Interviewer: What surface does the binder cover?

Designer: A largely helical patch on a MinD/ParA family protein from Nocardiopsaceae, where acidic side chains and arginines surround a few greasy ones. Every structure here is computed, and every outcome comes from comparing modelled interfaces, with nothing measured.

Interviewer: The target sequence is: MEASPELSADSLIHRSKPAPRGGWRRALFTATRGHVNPGDSKIELRRAELEGTVRRAAIPDGHQAIVVLGAQPGVGVTTTTLGLGSVMAAQRGDQVIAVDANVGRAPLSDRLLLRSRAEYDLDDLIVASDSVERYSDFSRFVARSRSGLDVLASRVKVPDRALSPVEHRRISEVLERYYSLRIVDGGSVVDQPALSVLLERATRLVLVAHPSREGGNRAATALDEITDLDYPGLASTALIALARTKEQSGVAELERQLSTRCHRALRIPEDTRLAHRKVVDPEQLRAPSMIGHLELVAEIFSGFEHGGRRHKGASIG

The starting design, a 63-residue minibinder, is: GPTRLERLKEQIRQTLRALREVEERRRRGHDHDHDHDHDDAEEDRLQRRFRELIEQVKELLRQ

Predicted structure:
């Protein structure tokens, strides 16, 4: 069974349901007693299963901090942070915020379709944090994307800018008052001078790597470093996102090997809609990429109950 | 007496409160009008004031 070209190009069309919901598709399905709802249904069924899983997942009371780090520079940490955060926000009613802990780069908000812009930015919040007494004060510092993901980012690219440990703690304390979930763009492990502070407050770790033997080796090295910093629970419960995978590589074997070193390695298939500088919009992701993001989100949420808990944070309710 | 930093933080709080009140007036639609230019100018002054205070705090913390 094949959707017509018009319908496959139209974002108004229903996407992944066991039985078609749109007019002509449902009519065709009904008239043929379900015979015409085949191969596309497998991918659509998987997506629907994952969306349901993500929507229904129990999230513990308090605040959950998901830190995204790259095993090396340039692996797509920002893209993965925004992709995961946008999927979380689009599927659930929880307040989710993406935070730029790698402020020397282009602002996170440049990669999102914004419903509203922030009046002030992350650097302004750092200074004003003690003066923010109500959510209405805080909301002036936050942009909101169309997916429902809130964003706290610097407005100006400043080369070599890095947040100090004190600045990271101030931001964390404010966010913990107003959000149940934050997802943090931590940059690469080798370039994050406040790595220990990010790990201290993390409840879950996502490590992004190239889908190659070298990328896997760097991911393993990063896990060893996190363990050596005295966070073996975060390392053992970490997820590895193999970004921009292609269909024909030995990626399945790499995925299996890395999964012996952490909780799980998972793929995000290459998607040109996630290319550098392009807007990250969950409604525009191709199905394999969307499934990859949903699988990661589902694993993140399942791990809140299993994580090497504490992570020196007090998120057990 | 309060330190210079504490005074700046209190001024930031006051400025945020004033910005909230301008927003509340607009949200309610009570402004019949005609004072939209006044509210816009007041908001612009308060936003400039807020940024000035932020910069003073940043400078103080560099010392």
């Amino acid at each position: 069974m094949e959707a017509s070209p018009e319908l496959s190009a139209d974002s108004l069309i229903h996407r992944s349901k066991p039985a078609p919901r749109g007019g002509w598709r449902r009519a065709l399905f009904t008239a043929t007693r379900g015979h015409v709802n085949p191969g596309d249904s497998k991918i659509e069924l998987r997506r629907a299963e994952l969306e349901g899983t993500v929507r229904r997942a129990a999230i513990p009371d308090g605040h959950q901090a998901i830190v995204v780090l790259g095993a090396q520079p340039g692996v797509g940490v920002t893209t993965t942070t925004l992709g995961l955060g946008s999927v979380m926000a689009a599927q659930r009613g929880d307040q989710v915020i993406a935070v730029d802990a790698n402020v020397g780069r282009a602002p996170l908000s440049d990669r999102l379709l914004l419903r509203s812009r922030a009046e002030y930015d992350l650097d302004d919040l750092i200074v004003a944090s003690d003066s923010v007494e109500r959510y209405s004060d805080f909301s002036r510092f936050v942009a909101r994307s169309r997916s429902g993901l809130d964003v706290l980012a610097s407005r100006v690219k400043v080369p070599d800018r890095a947040l100090s440990p004190v600045e990271h703690r101030r931001i964390s304390e404010v966010l913990e008052r107003y959000y149940s979930l934050r997802i943090v763009d931590g940059g690469s492990v080798v370039d994050q001078p406040a790595l220990s502070v990010l790990l201290e407050r993390a409840t879950r770790l996502v490590l992004v790597a190239h889908p190659s033997r070298e990328g896997g080796n760097r991911a393993a090295t990063a896990l060893d470093e996190i363990t050596d910093l005295d966070y073996p629970g975060l390392a053992s419960t970490a997820l590895i996102a193999l970004a921009r995978t292609k269909e024909q590589s030995g990626v399945a074997e790499l995925e299996r090997q890395l999964s012996t070193r952490c909780h799980r390695a998972l793929r995000i298939p290459e998607d040109t809609r996630l290319a550098h500088r392009k807007v990250v919009d969950p409604e525009q992701l191709r199905a394999p990429s969307m499934i990859g993001h949903l699988e990661l989100v589902a694993e993140i949420f399942s791990g809140f109950e299993h994580g090497g808990r504490r992570h020196k944070g007090a998120s057990i309710g | 007496g309060p330190t210079r930093l504490e005074r700046l933080k209190e001024q930031i709080r006051q400025t945020l409160r004033a910005l909230r009140e301008v927003e509340e007036r607009r949200r309610r639609g009570h402004d019949h009008d005609h004072d939209h230019d006044h509210d816009d100018a007041e908001e612009d002054r308060l936003q400039r004031r807020f940024r000035e205070l932020i910069e003073q705090v940043k400078e103080l913390l560099r010392q």

What does p.Phe50His do?

Designer: This variant is predicted to bind more weakly, so the starting design remains the template, the best so far. Phe50, on the binder's second helix, rests against target Tyr120 and Phe141. With histidine, no reliable binding arrangement emerges. A polar ring probably suits those aromatic neighbours poorly.

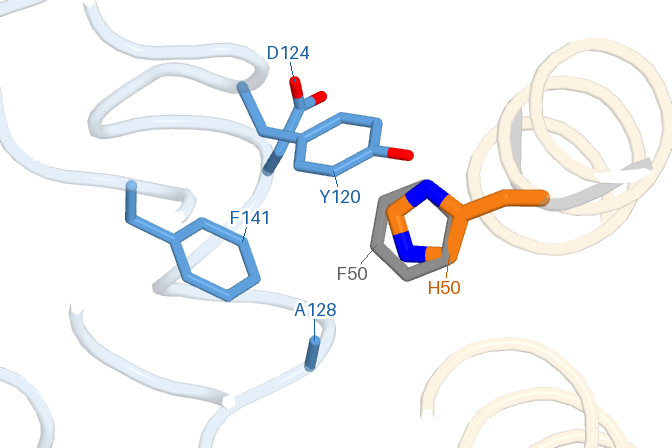
The mutation p.Phe50His near target Tyr120 and Phe141, with the old side chain gray, the new one orange and target residues blue. Each close-up shows one of several predicted models, with close polar atoms joined by dashes; the description keeps to bonds found in a majority of the models.

Interviewer: And p.Leu16Phe, on the first helix?

Designer: Predicted affinity increases greatly, and this becomes the template. Leucine touches only target Asp137, while phenylalanine also reaches Ser131, Val132 and Phe141. The larger ring seems to fill space that leucine leaves empty. Elsewhere, binder Arg20 gains a salt bridge to target Glu133, and binder Leu19 loses a backbone hydrogen bond with Arg140.

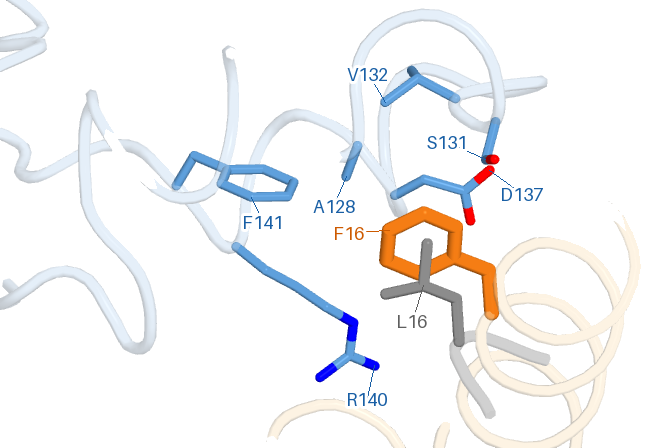
The mutation p.Leu16Phe among target Ser131, Val132, Asp137 and Phe141.

Interviewer: What about p.Glu23Leu?

Designer: It underperforms badly in silico and is dropped. Glu23, on the first helix, forms a salt bridge with target Arg140, and the leucine variant has no dependable placement. Losing that charge pair may matter in this template.

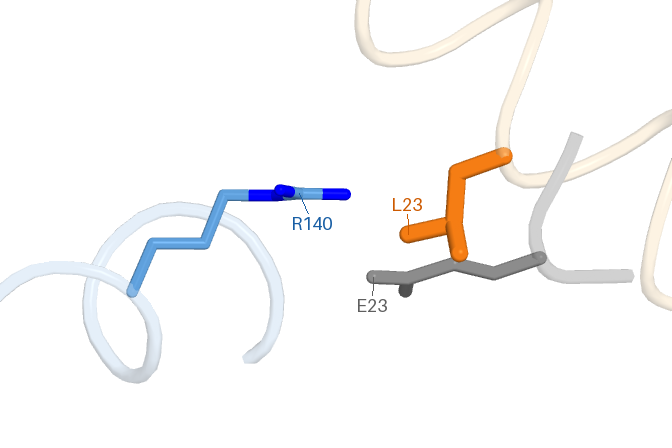
The mutation p.Glu23Leu beside target Arg140.

Interviewer: How do p.Phe16Val and p.Ile54Leu fare together?

Designer: They are predicted to be very damaging, so the template stays. Phe16 lies against target Ser131, Val132, Asp137 and Phe141, and Ile54, on the second helix, against Val127. Afterwards the docking is uncertain. Valine probably cannot fill the ring's space, but the reshaped side chain at 54 could share the blame.

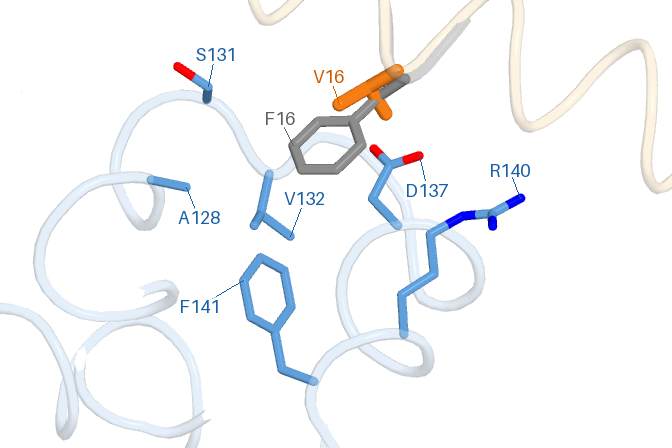
The mutation p.Phe16Val near target Ser131, Val132, Asp137 and Phe141.

Interviewer: What happens with p.Leu60Val?

Designer: Predicted affinity decreases sharply, and we keep leucine. Leu60, near the end of the second helix, has no consistent contact with the target, yet the variant finds no convincing fit. Contacts don't explain this. Valine favors helices less than leucine does, so the binder's own fold might suffer.

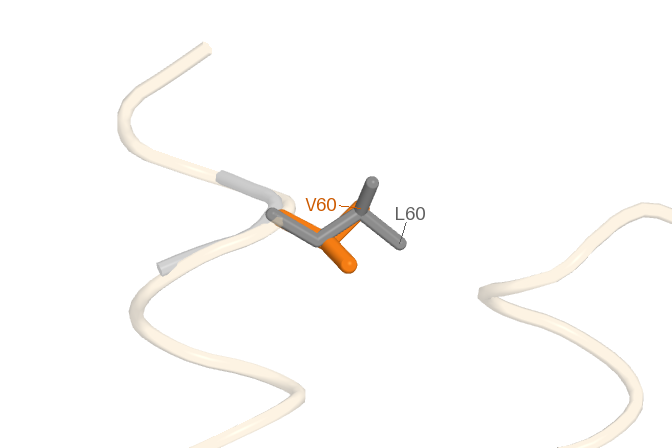
The mutation p.Leu60Val, with no target residue close enough to draw.

Interviewer: And p.Ile12Met with p.Asp44Ala?

Designer: This variant is predicted to bind more tightly and takes over as the template. On the first helix, position 12 trades target Ser131 for Ala128. Position 44, on the second, stays off the target either way. Binder Arg13 gains a hydrogen bond to the backbone of Asp130, Phe16 swaps Val132 for Arg140, and Ile54 moves from Val127 to Tyr120. Flexible methionine may let the helices settle, or alanine may steady its helix. Their contributions can't be separated.

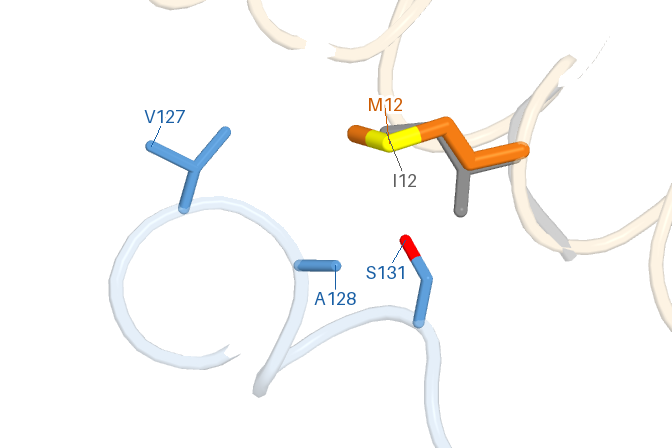
The mutation p.Ile12Met near target Val127, Ala128 and Ser131.

Interviewer: What comes of p.Arg20Thr plus p.Lys58Ser?

Designer: The pair is predicted to bind far more weakly and is set aside. Arg20, on the first helix, bridges to target Glu133 and Asp137, despite lying close to the similarly charged Arg134. Lys58, on the second, pairs with Asp124 and leans on Val127. With short, neutral replacements, no trustworthy complex appears. Lost charge pairing is a likely cause, at either position or both.

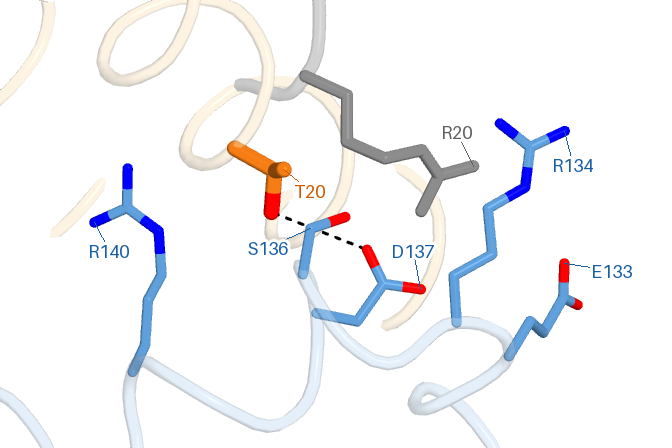
The mutation p.Arg20Thr near target Glu133, Arg134 and Asp137.

Interviewer: Take p.Arg13Tyr with p.Phe16Arg.

Designer: In silico it underperforms by a wide margin, leaving the template unchanged. Arg13 hydrogen-bonds to the backbone of target Asp130 and touches Ser131 and Glu133, whereas tyrosine holds nothing steadily. The binder docks differently, with Arg16 leaving the phenylalanine's site to touch Val156 and form salt bridges with Asp121 and Asp124. Those new charge pairs apparently cannot replace the original fit.

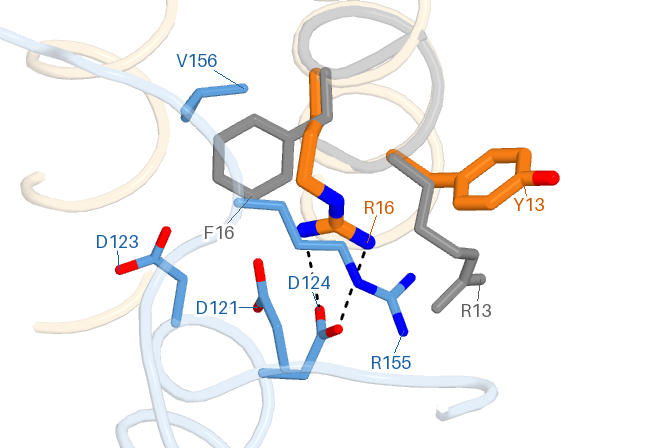
The mutations p.Phe16Arg and p.Arg13Tyr, with target Asp121, Asp124 and Val156.

Interviewer: How about p.Met12Trp and p.Lys58Asp?

Designer: Together they are predicted to be severely damaging, and neither is kept. Met12 sits against target Ala128, and Lys58 against Asp124 and Val127. The variant has no credible docking. Tryptophan may be too bulky, and aspartate would face a like charge on Asp124. Either could suffice.

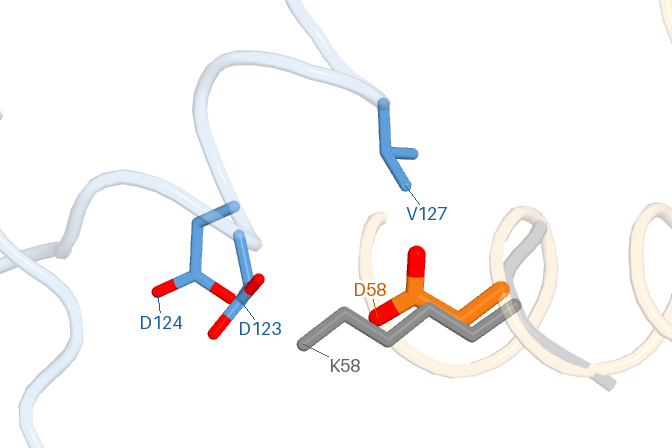
The mutation p.Lys58Asp near target Asp123, Asp124 and Val127.

Interviewer: And p.Val57Leu, on the second helix?

Designer: Predicted affinity decreases steeply, so valine stays. Both side chains touch target Val127, but binder Phe50 loses its contact with Ala128. The longer leucine might nudge the helix outward, though that small change hardly explains so large a drop.

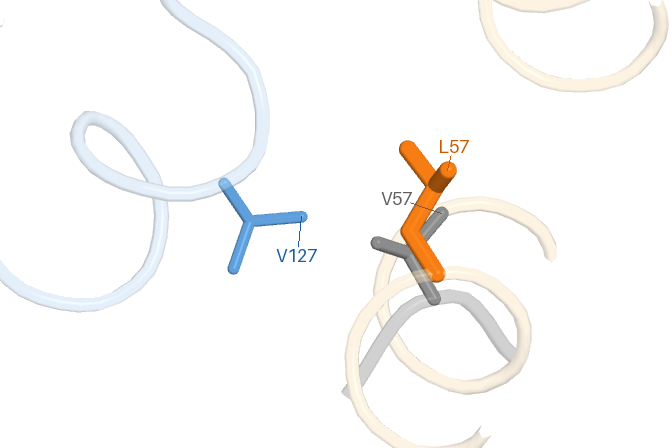
The mutation p.Val57Leu beside target Val127.

Interviewer: What do p.Leu19Met and p.Phe50Met do?

Designer: They are predicted to be advantageous, and this variant is the new template. Met19, on the first helix, lies against target Arg140 as leucine does. Met50 keeps Tyr120 but gives up Ala128 and Phe141, and binder Phe16 loses Arg140. The contacts don't account for the gain, and neither mutation can claim it alone. Given the histidine result, position 50 seems to need a nonpolar side chain more than a ring.

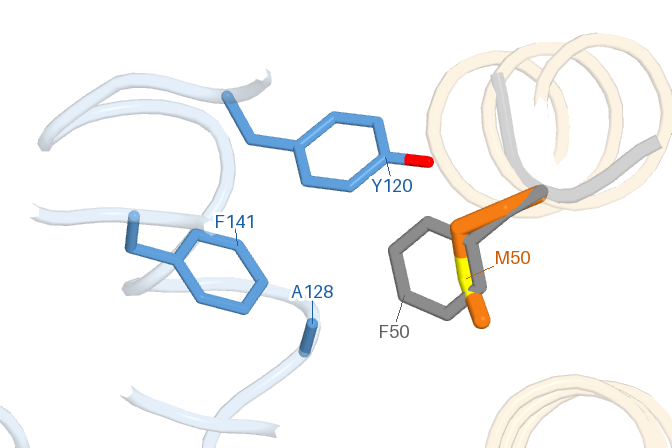
The mutation p.Phe50Met near target Tyr120, Ala128 and Phe141.

Interviewer: What does p.Glu23Leu do on this template?

Designer: Here it is predicted to be tolerated, with no real gain, so glutamate stays. The salt bridge to target Arg140 disappears, and leucine makes no lasting contact. Since the same mutation is so costly earlier, that bridge's value seems to depend on its surroundings. Binder Glu43 also pairs with Arg140 in this template and may compensate.

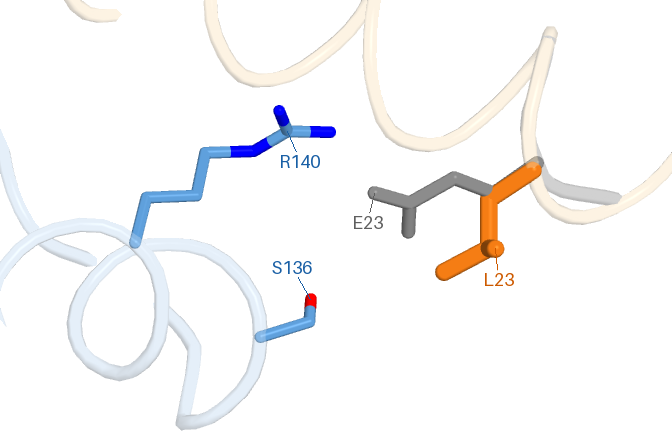
The mutation p.Glu23Leu near target Ser136 and Arg140.

Interviewer: And p.Arg20Gln?

Designer: It is predicted to bind much more weakly and is discarded. The salt bridges to target Glu133 and Asp137 vanish, the binder shifts, and glutamine ends up against Pro165. This single mutation suggests that arginine's charge and reach help anchor the binder, consistent with the threonine variant.

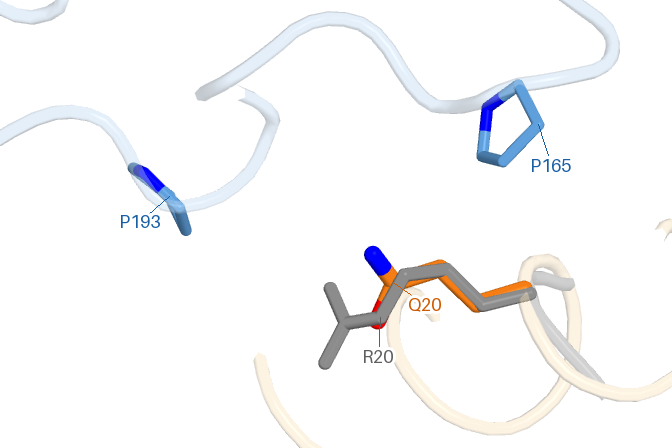
The mutation p.Arg20Gln, with target Pro165 and Pro193.

Interviewer: What about p.His36Arg with p.Glu52Ser?

Designer: Predicted affinity is essentially unchanged, and the template stands. Both positions are on the second helix, and neither engages the target before or after, which probably explains it. Binder Phe16 regains contact with Arg140, without evident benefit.

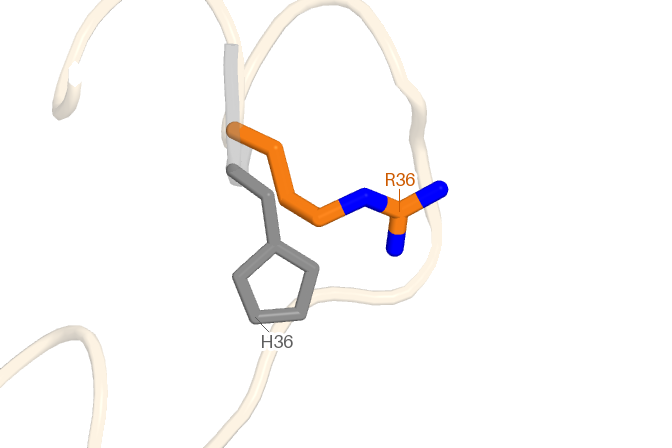
The mutation p.His36Arg, with no target residue near enough to show.

Interviewer: And p.Pro2Met with p.Glu43Asp?

Designer: This variant performs about the same in silico and is not adopted. Position 2, in the opening loop, stays clear of the target. On the second helix, the shorter Asp43 loses glutamate's salt bridge to target Arg140 but also escapes the like charge of Glu119. Those effects may cancel.

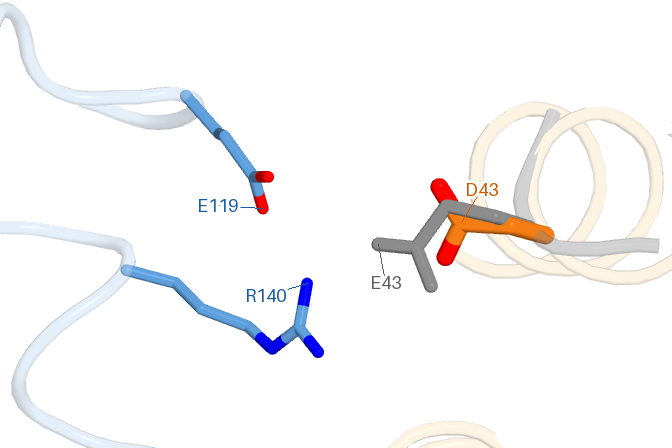
The mutation p.Glu43Asp near target Glu119 and Arg140.

Interviewer: Which design comes out best?

Designer: The template carrying p.Ile12Met, p.Leu16Phe, p.Leu19Met, p.Asp44Ala and p.Phe50Met. It is predicted to bind far more tightly than the start, with a confidently modelled interface.

Its sequence is: GPTRLERLKEQMRQTFRAMREVEERRRRGHDHDHDHDHDDAEEARLQRRMRELIEQVKELLRQ

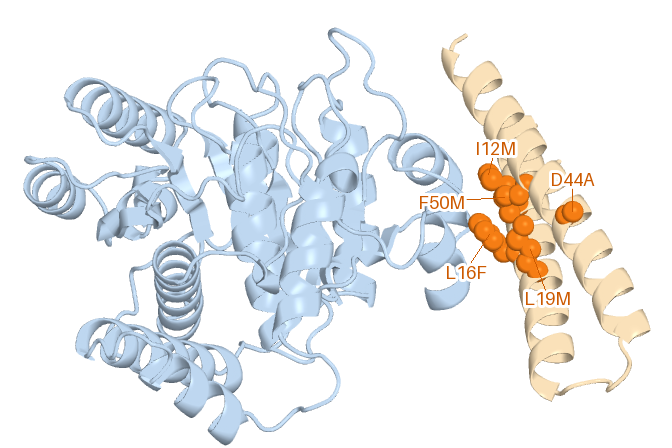
The final complex, with the target pale blue, the binder pale orange and the side chains that differ from the start as orange spheres.

Interviewer: So what does this target want from a binder?

Designer: The predictions favor a nonpolar centre edged with complementary charges. The clearest preferences are phenylalanine at binder position 16, against target Ser131, Asp137 and Phe141, and arginine at 20, pairing with Glu133 and Asp137. Position 50 suits a nonpolar side chain against Tyr120, and 57 a compact valine against Val127.

Methionines at 12 and 19, Arg13, Ile54 and Lys58 all belong to the favored interface, though their evidence comes only from paired mutations. An acidic partner for target Arg140 looks useful, but neither Glu23 nor Glu43 is always needed.

The predictions argue against neutralizing Arg20, putting histidine at 50 or lengthening Val57, and more tentatively against a small or charged residue at 16, bulk at 12 or an acid at 58. They also favor keeping Leu60, even though it makes no steady contact with the target.